User: An asparagine in a loop of my target, a BFN domain-containing protein from a Planctomycetota bacterium, meets both CDR1 and CDR3 of a nanobody.

The target is: MSRTLAHVTKLVQVDGHSHQLLHISEVDGERTLEVMIERNALIAIRSALVGEKNTRPITSDLCTSIIHGLNGTVHETEIHHFDNGTYFAELRLSDSSGKAISIDCRPSDAIAVCLQVNAPIYISETVWDKV

The starting nanobody is: QVQLVESGGALVQPGGSLRLSCAASGFTLRHYIMRWYRQAPGKEREWVAGMSSGGVFTSYEDSVKGRFTISRDDARNTVYLQMNSLKPEDTAVYYCNVYRGRDYWGQGTQVTVSS

The two are predicted to dock like this:
Amino acid sequence: MSRTLAHVTKLVQVDGHSHQLLHISEVDGERTLEVMIERNALIAIRSALVGEKNTRPITSDLCTSIIHGLNGTVHETEIHHFDNGTYFAELRLSDSSGKAISIDCRPSDAIAVCLQVNAPIYISETVWDKV
Amino acid sequence: QVQLVESGGALVQPGGSLRLSCAASGFTLRHYIMRWYRQAPGKEREWVAGMSSGGVFTSYEDSVKGRFTISRDDARNTVYLQMNSLKPEDTAVYYCNVYRGRDYWGQGTQVTVSS
Repeated sequence: MSRTLAHVTKLVQVDGHSHQLLHISEVDGERTLEVMIERNALIAIRSALVGEKNTRPITSDLCTSIIHGLNGTVHETEIHHFDNGTYFAELRLSDSSGKAISIDCRPSDAIAVCLQVNAPIYISETVWDKV
Repeated sequence: QVQLVESGGALVQPGGSLRLSCAASGFTLRHYIMRWYRQAPGKEREWVAGMSSGGVFTSYEDSVKGRFTISRDDARNTVYLQMNSLKPEDTAVYYCNVYRGRDYWGQGTQVTVSS
């Protein structure tokens, strides 16, 4: 199935709630996903979007550092499945020998990592069809 | 090869304004997160401002919010930092930065705010 390139277009902080909203839109289209994410994930994505380094490494910083420390490369993420209100993403990377590795991730974590390294974000047509 | 070249640093009086430029070559800057950092003597380099790929999001370090503005000119492949209401505490070497598999830095441009 085909997929489309996407980017983060909006972060919505909802006062008094632990869950926040992430808007991900097609780069060359009109479609948008709204994904519920946790406050800590919103903070990670906001920092990554503008390249702000946190005073102390947060979890997504640690993930990127571990991948880099093992001589891995982050290639992309794809939000590829939607089931019962939950979005599923894969973080796609390679190890030091160039072997392809796919890791199941929450969209928010995969997006934060990809933003840190300027890797593309994709949404499958399968996901678009269900929203 | 990736190159970043900063310019526009000068000696200015408190309350003055400067516009810094960072000319990029070897990549198309609008596809990357572009950042400004600064380093005062004896201090660590600190993040000042950032602009997301595509330019939708910008953010600033608290002490410069409302005074500094990051912008870009895609036709010239150049990112800017407009600095208004300058204070002596803004005295530093200012660096432009991009991450493309690793961090790339320019040579920096000196901004000095003094009477």

Expert: That is the target's Asn118, numbering each chain sequentially rather than by an antibody scheme. The binder also covers the target's helical Leu49 and Val50 and a strand from Val8 to Lys10. All structures and outcomes here are computed, with no experimental check.

User: What does phenylalanine in place of the binder's Ile33 do?

Expert: This CDR1 isoleucine rests on the target's Leu49 and Val50, with a backbone hydrogen bond to Asn118. Computed binding goes down. No reliable pose emerges, perhaps because the ring is too bulky.

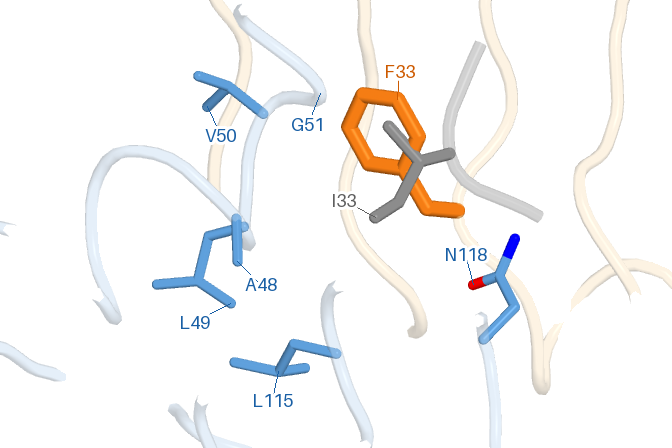
Phenylalanine (orange) in place of Ile33 (gray), with target residues including Leu49, Val50 and Asn118 in blue. These views use one predicted model apiece and draw its polar contacts as dashes; only those that persist from model to model count as bonds in the text.

User: And lysine in place of Tyr99?

Expert: Tyr99, in CDR3, lies against the target's Val117 and has a backbone hydrogen bond to Asn118. The variant is inferior by the score. Its placement is uncertain; a flexible, charged chain probably covers valine poorly.

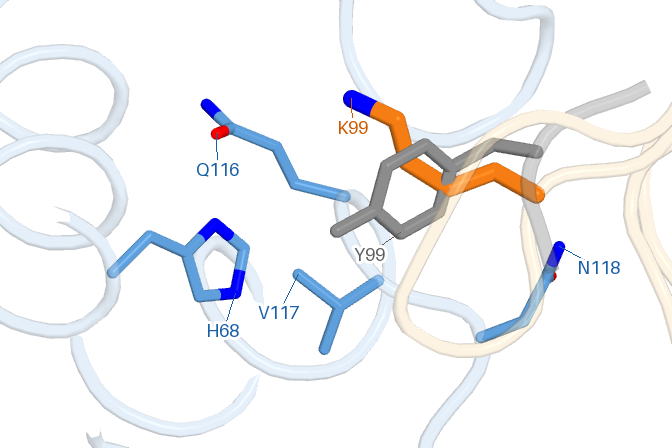
Lysine in place of Tyr99, near target Val117 and Asn118.

User: What about aspartate in place of Val56?

Expert: Val56, in CDR2, only grazes the target's Thr9. Computed binding goes up, making this the best design so far. Aspartate settles against Thr9, whose hydroxyl may favor a polar neighbor.

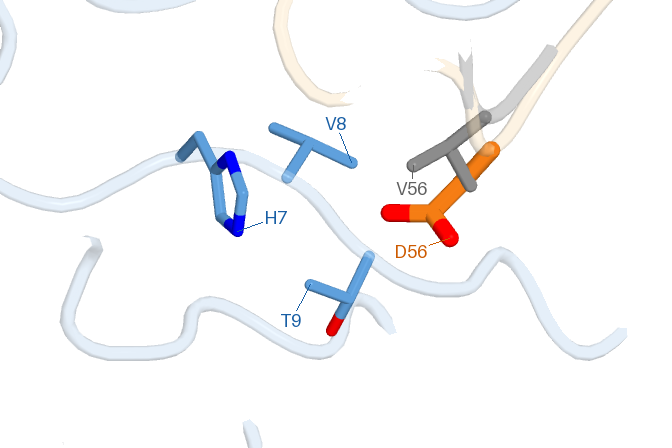
Aspartate in place of Val56, near target His7, Val8 and Thr9.

User: With that kept, how does tyrosine in place of Ile33 fare?

Expert: Ile33 now touches the target's Leu49, Val50, Leu115 and Asn118. Computed binding goes down sharply. There is no dependable pose, again suggesting too little room for a ring.

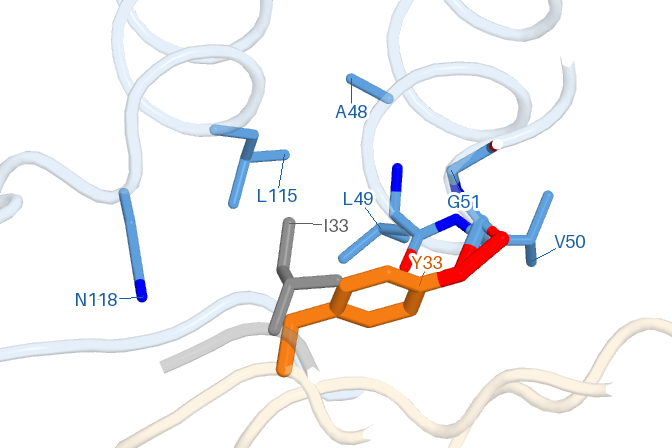
Tyrosine in place of Ile33, near target Leu49, Val50 and Leu115.

User: Tyrosine in place of His31?

Expert: His31, in CDR1, brushes the target's Leu5 and Asn118. This variant is superior by the score and becomes the best design so far. Tyrosine leans on Leu5, its larger ring probably burying more of that hydrophobic side chain.

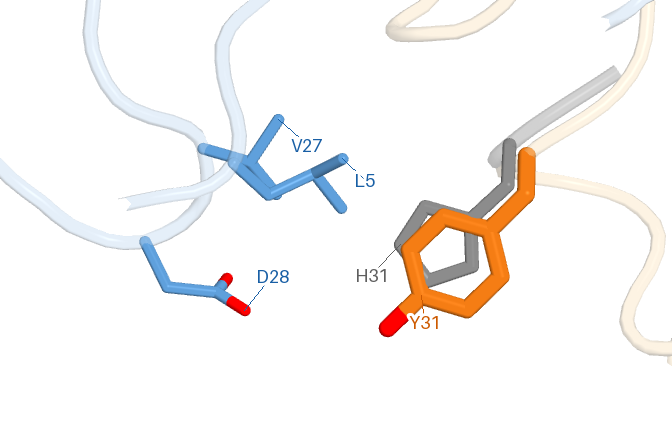
Tyrosine in place of His31, near target Leu5, Val27 and Asp28.

User: Next door, what about phenylalanine in place of Tyr32?

Expert: Tyr32 sits against the target's Asn118. Computed binding is essentially unchanged, and tyrosine stays. Phenylalanine makes the same contact, so the hydroxyl seems dispensable.

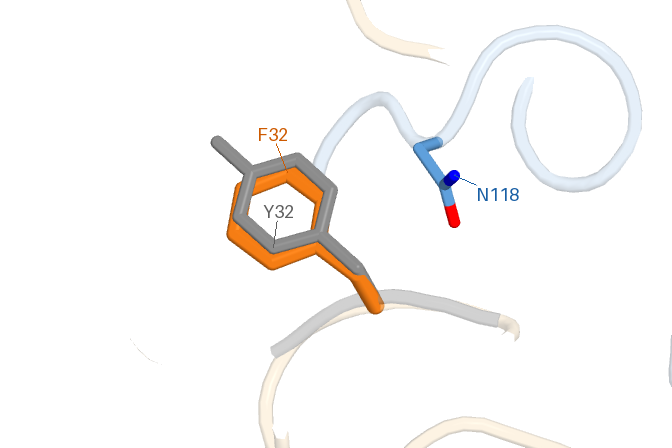
Phenylalanine in place of Tyr32, beside target Asn118.

User: What happens with isoleucine in place of Asp56?

Expert: Asp56 rests on the target's Thr9. The variant is far inferior by the score. Yet isoleucine touches both His7 and Thr9, and the binder's Tyr99 gains a hydrogen bond to the target's His68. The contacts don't explain the loss, though valine and isoleucine both trailing aspartate suggests a preference for polarity.

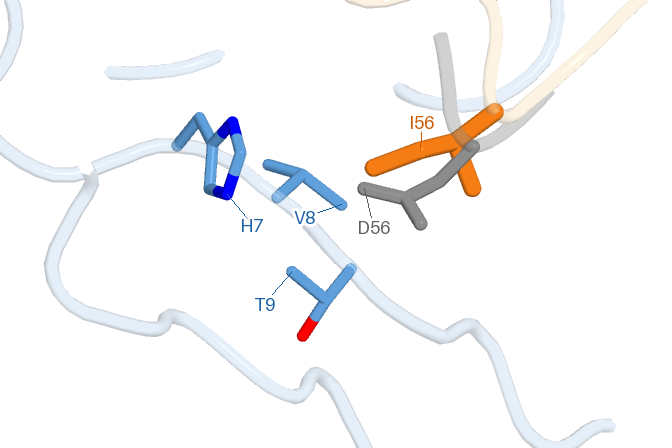
Isoleucine in place of Asp56, near target His7 and Thr9.

User: And leucine in place of Gly54?

Expert: Gly54, in CDR2, hardly reaches the target's His7. Computed binding goes down. Leucine meets the target's His7 and Val27, but the binder's Tyr31, Ile33 and Asp56 lose their packing against Leu5, Asn118 and Thr9, respectively. The added bulk may shift the binder.

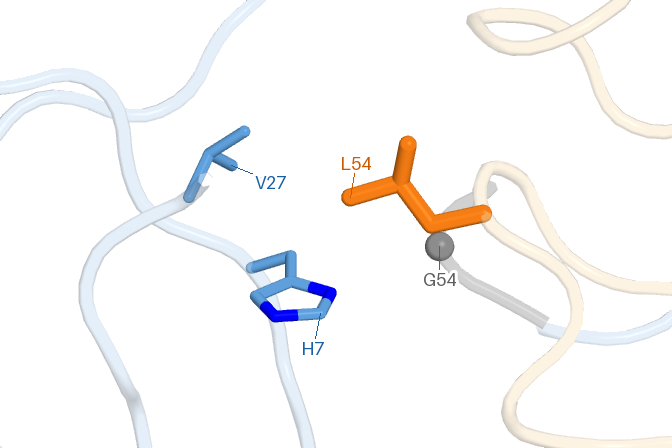
Leucine in place of Gly54, near target His7 and Val27.

User: How about methionine in place of Tyr99?

Expert: The tyrosine covers the target's Val117 and has its backbone bond to Asn118. Methionine is inferior by the score. Both contacts persist, so the difference may lie in the ring's shape and rigidity.

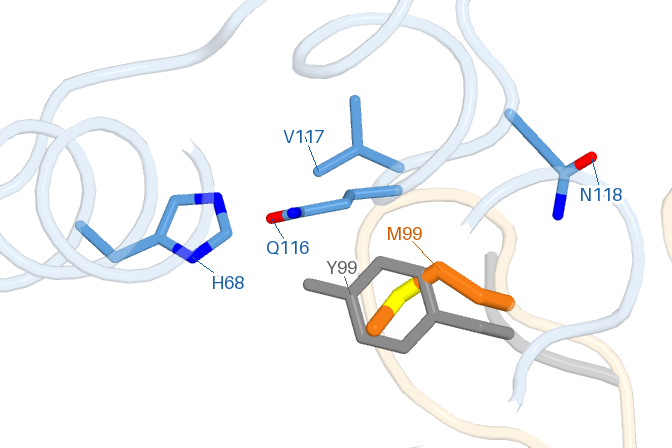
Methionine in place of Tyr99, near target Val117 and Asn118.

User: Proline in place of Ile33?

Expert: Ile33 nestles against the target's Leu49, Val50 and Asn118, with a backbone hydrogen bond to the asparagine. Computed binding goes down steeply. No trustworthy pose results. Proline lacks a backbone amide hydrogen, so it may break that bond or distort the chain.

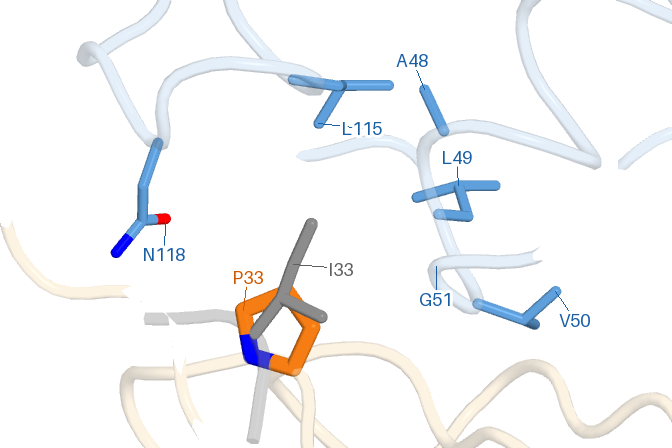
Proline in place of Ile33, near target Leu49, Val50 and Asn118.

User: What about arginine in place of Ile33?

Expert: The isoleucine starts from those same contacts. By the score, arginine is inferior. It keeps the Asn118 bond, touches the target's Leu49, Val50 and Gly51, and hydrogen-bonds to the backbone of Ala48, Leu115 and Gln116. The binder's Ser59 also bonds to the target's Glu52. Burying a charge among hydrophobic residues probably costs more than these bonds return.

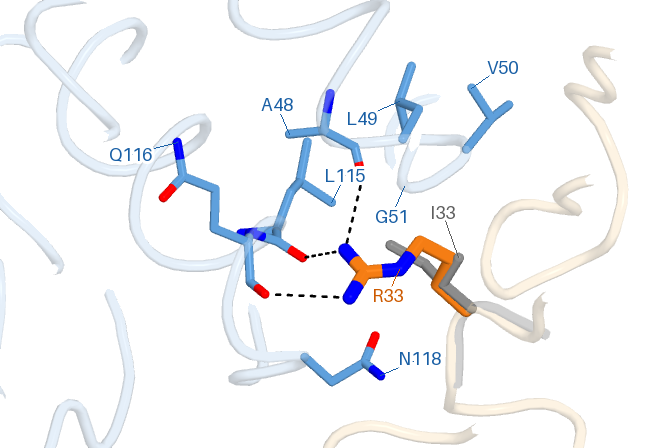
Arginine in place of Ile33, near target Ala48, Leu115 and Gln116.

User: And arginine in place of Gly54?

Expert: The glycine just skims the target's His7. Computed binding goes down a long way. The binder has no clear placement; as with leucine, a large side chain may not fit, or the loop may need glycine's flexibility.

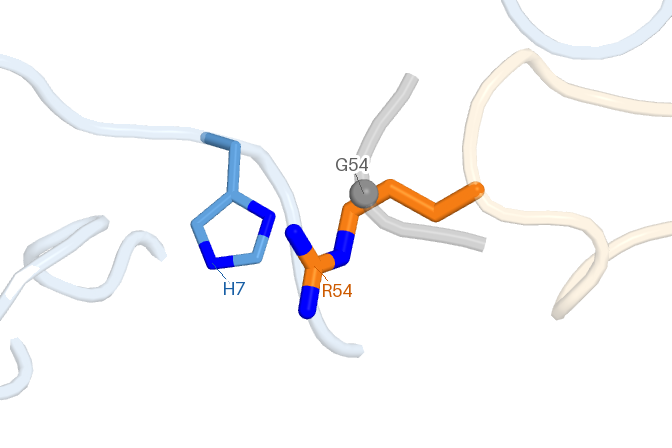
Arginine in place of Gly54, beside target His7.

User: How does leucine in place of Tyr99 do?

Expert: Tyr99 still contacts the target's Val117 and Asn118. This variant is far inferior by the score. Leucine retains both the packing and the backbone bond, leaving the drop unexplained, but hydrophobicity alone appears insufficient.

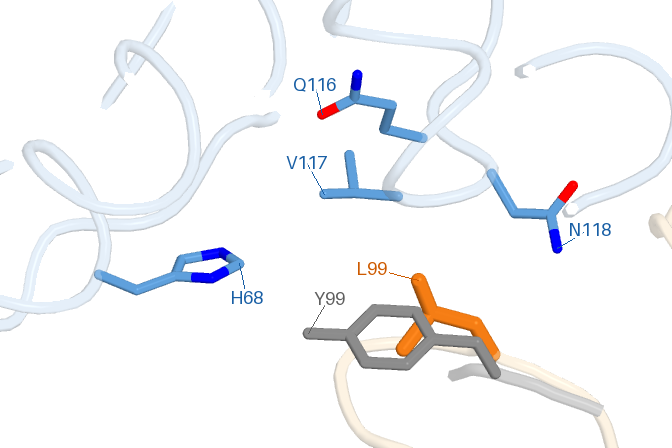
Leucine in place of Tyr99, near target Val117 and Asn118.

User: Glycine in place of Ser59?

Expert: Ser59, in CDR2, presses on the target's Val50. Computed binding goes up sharply, and this becomes the best design so far. Glycine scarcely meets Val50, but the binder's framework Trp47 now lies against Val50 and Gly51 and hydrogen-bonds to the Val50 backbone. The binder's Ile33 stops packing against Asn118. Removing the serine side chain likely lets the tryptophan move in.

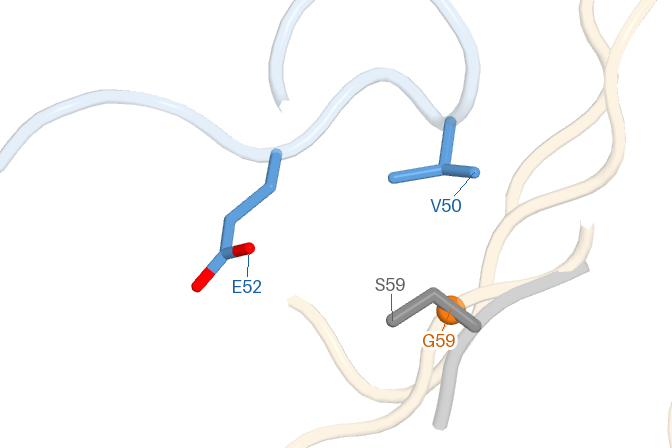
Glycine in place of Ser59, near target Val50 and Glu52.

User: From there, what about histidine in place of Tyr31?

Expert: Tyr31 leans on the target's Leu5. With the reversal, computed binding goes down, so tyrosine stays. Histidine finds no lasting contact, the binder's Arg30 loses a salt bridge to the target's Asp28, and the binder's Asp56 loses its packing on Thr9. Tyrosine may steady this whole edge of the interface.

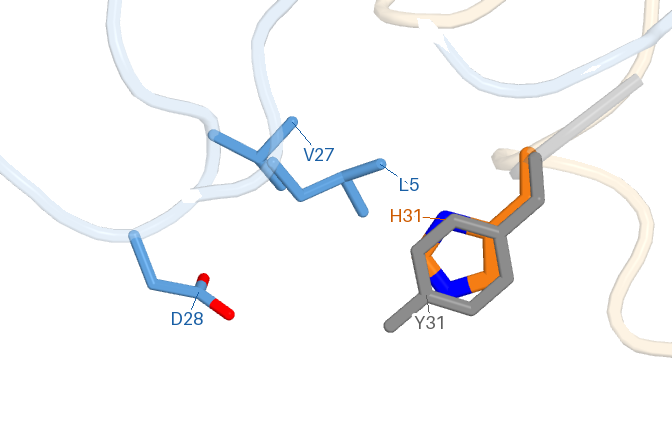
Histidine in place of Tyr31, near target Leu5 and Asp28.

User: And histidine in place of Tyr99?

Expert: Tyr99 lies on the target's Val117, with its backbone bond to Asn118. The variant is inferior by the score. Histidine preserves both contacts, and the binder's Ile33 regains packing against Asn118, so the contacts offer no explanation. Tyrosine's larger ring may simply fit better.

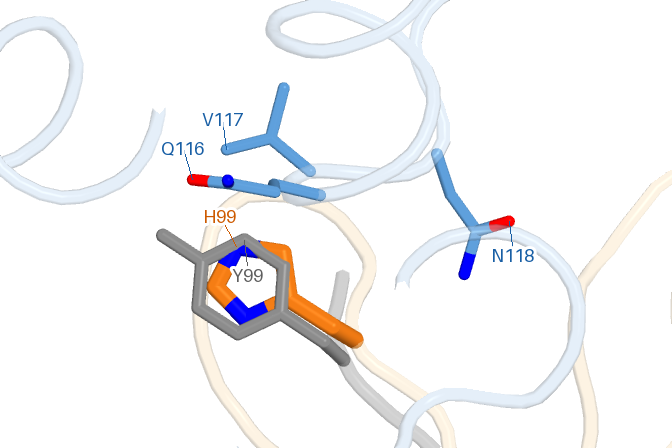
Histidine in place of Tyr99, near target Gln116, Val117 and Asn118.

User: What does isoleucine in place of Tyr32 do?

Expert: Tyr32 rests against the target's Asn118. Computed binding goes down markedly. Isoleucine still touches Asn118, but since phenylalanine is tolerated, a flat ring probably matters, either against the asparagine's amide or for shaping CDR1.

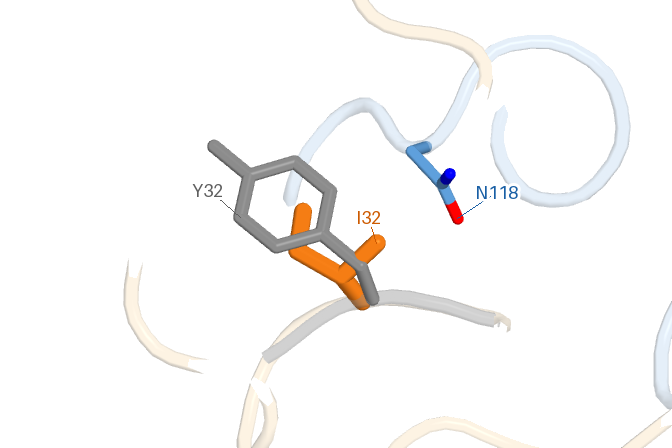
Isoleucine in place of Tyr32, beside target Asn118.

User: Which design is best overall?

Expert: The one with tyrosine in place of His31, aspartate in place of Val56 and glycine in place of Ser59. It is far superior to the start by the score, and its interface is predicted with confidence.

Its sequence is: QVQLVESGGALVQPGGSLRLSCAASGFTLRYYIMRWYRQAPGKEREWVAGMSSGGDFTGYEDSVKGRFTISRDDARNTVYLQMNSLKPEDTAVYYCNVYRGRDYWGQGTQVTVSS

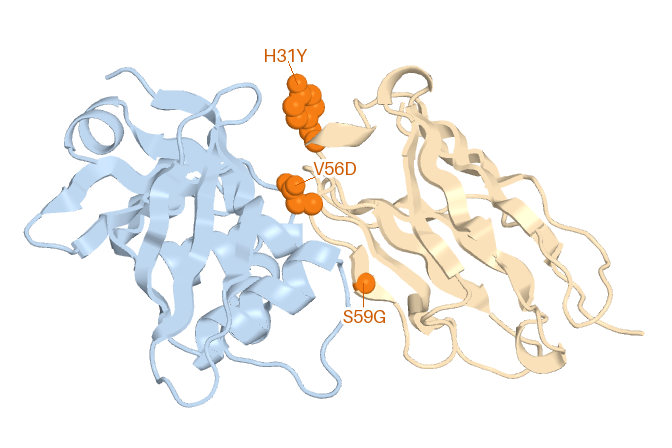
The final complex, with the target pale blue, the binder pale orange and the changes at binder positions 31, 56 and 59 as orange spheres.

User: So what does this target want from a binder?

Expert: The predictions favor hydrophobic cover for the target's Leu49 and Val50, supplied by the binder's Ile33, Trp47 and Phe57, with Phe57 also spanning the target strand from Val8 to Leu11. The binder's Arg35, Trp47 and Ser52 hydrogen-bond to the target backbone from Leu49 to Gly51, though no variant tests replacing them or Phe57. Glycine at binder position 59 appears to give Trp47 room.

Around the target's Val117 and Asn118, the predictions favor tyrosine at binder position 99, an aromatic ring at 32, and backbone hydrogen bonds involving 33 and 99. Toward the edge, they favor tyrosine at 31 against the target's Leu5, alongside the binder's Arg30 salt bridge, and aspartate at 56 against the target's Thr9.

In the binder, they disfavor aromatic rings, proline or arginine at 33, large side chains at 54, branched hydrophobic ones at 32 and 56, and lysine, methionine, leucine or histidine at 99. Extra contacts alone are a poor guide, since several variants gain them while computed binding goes down.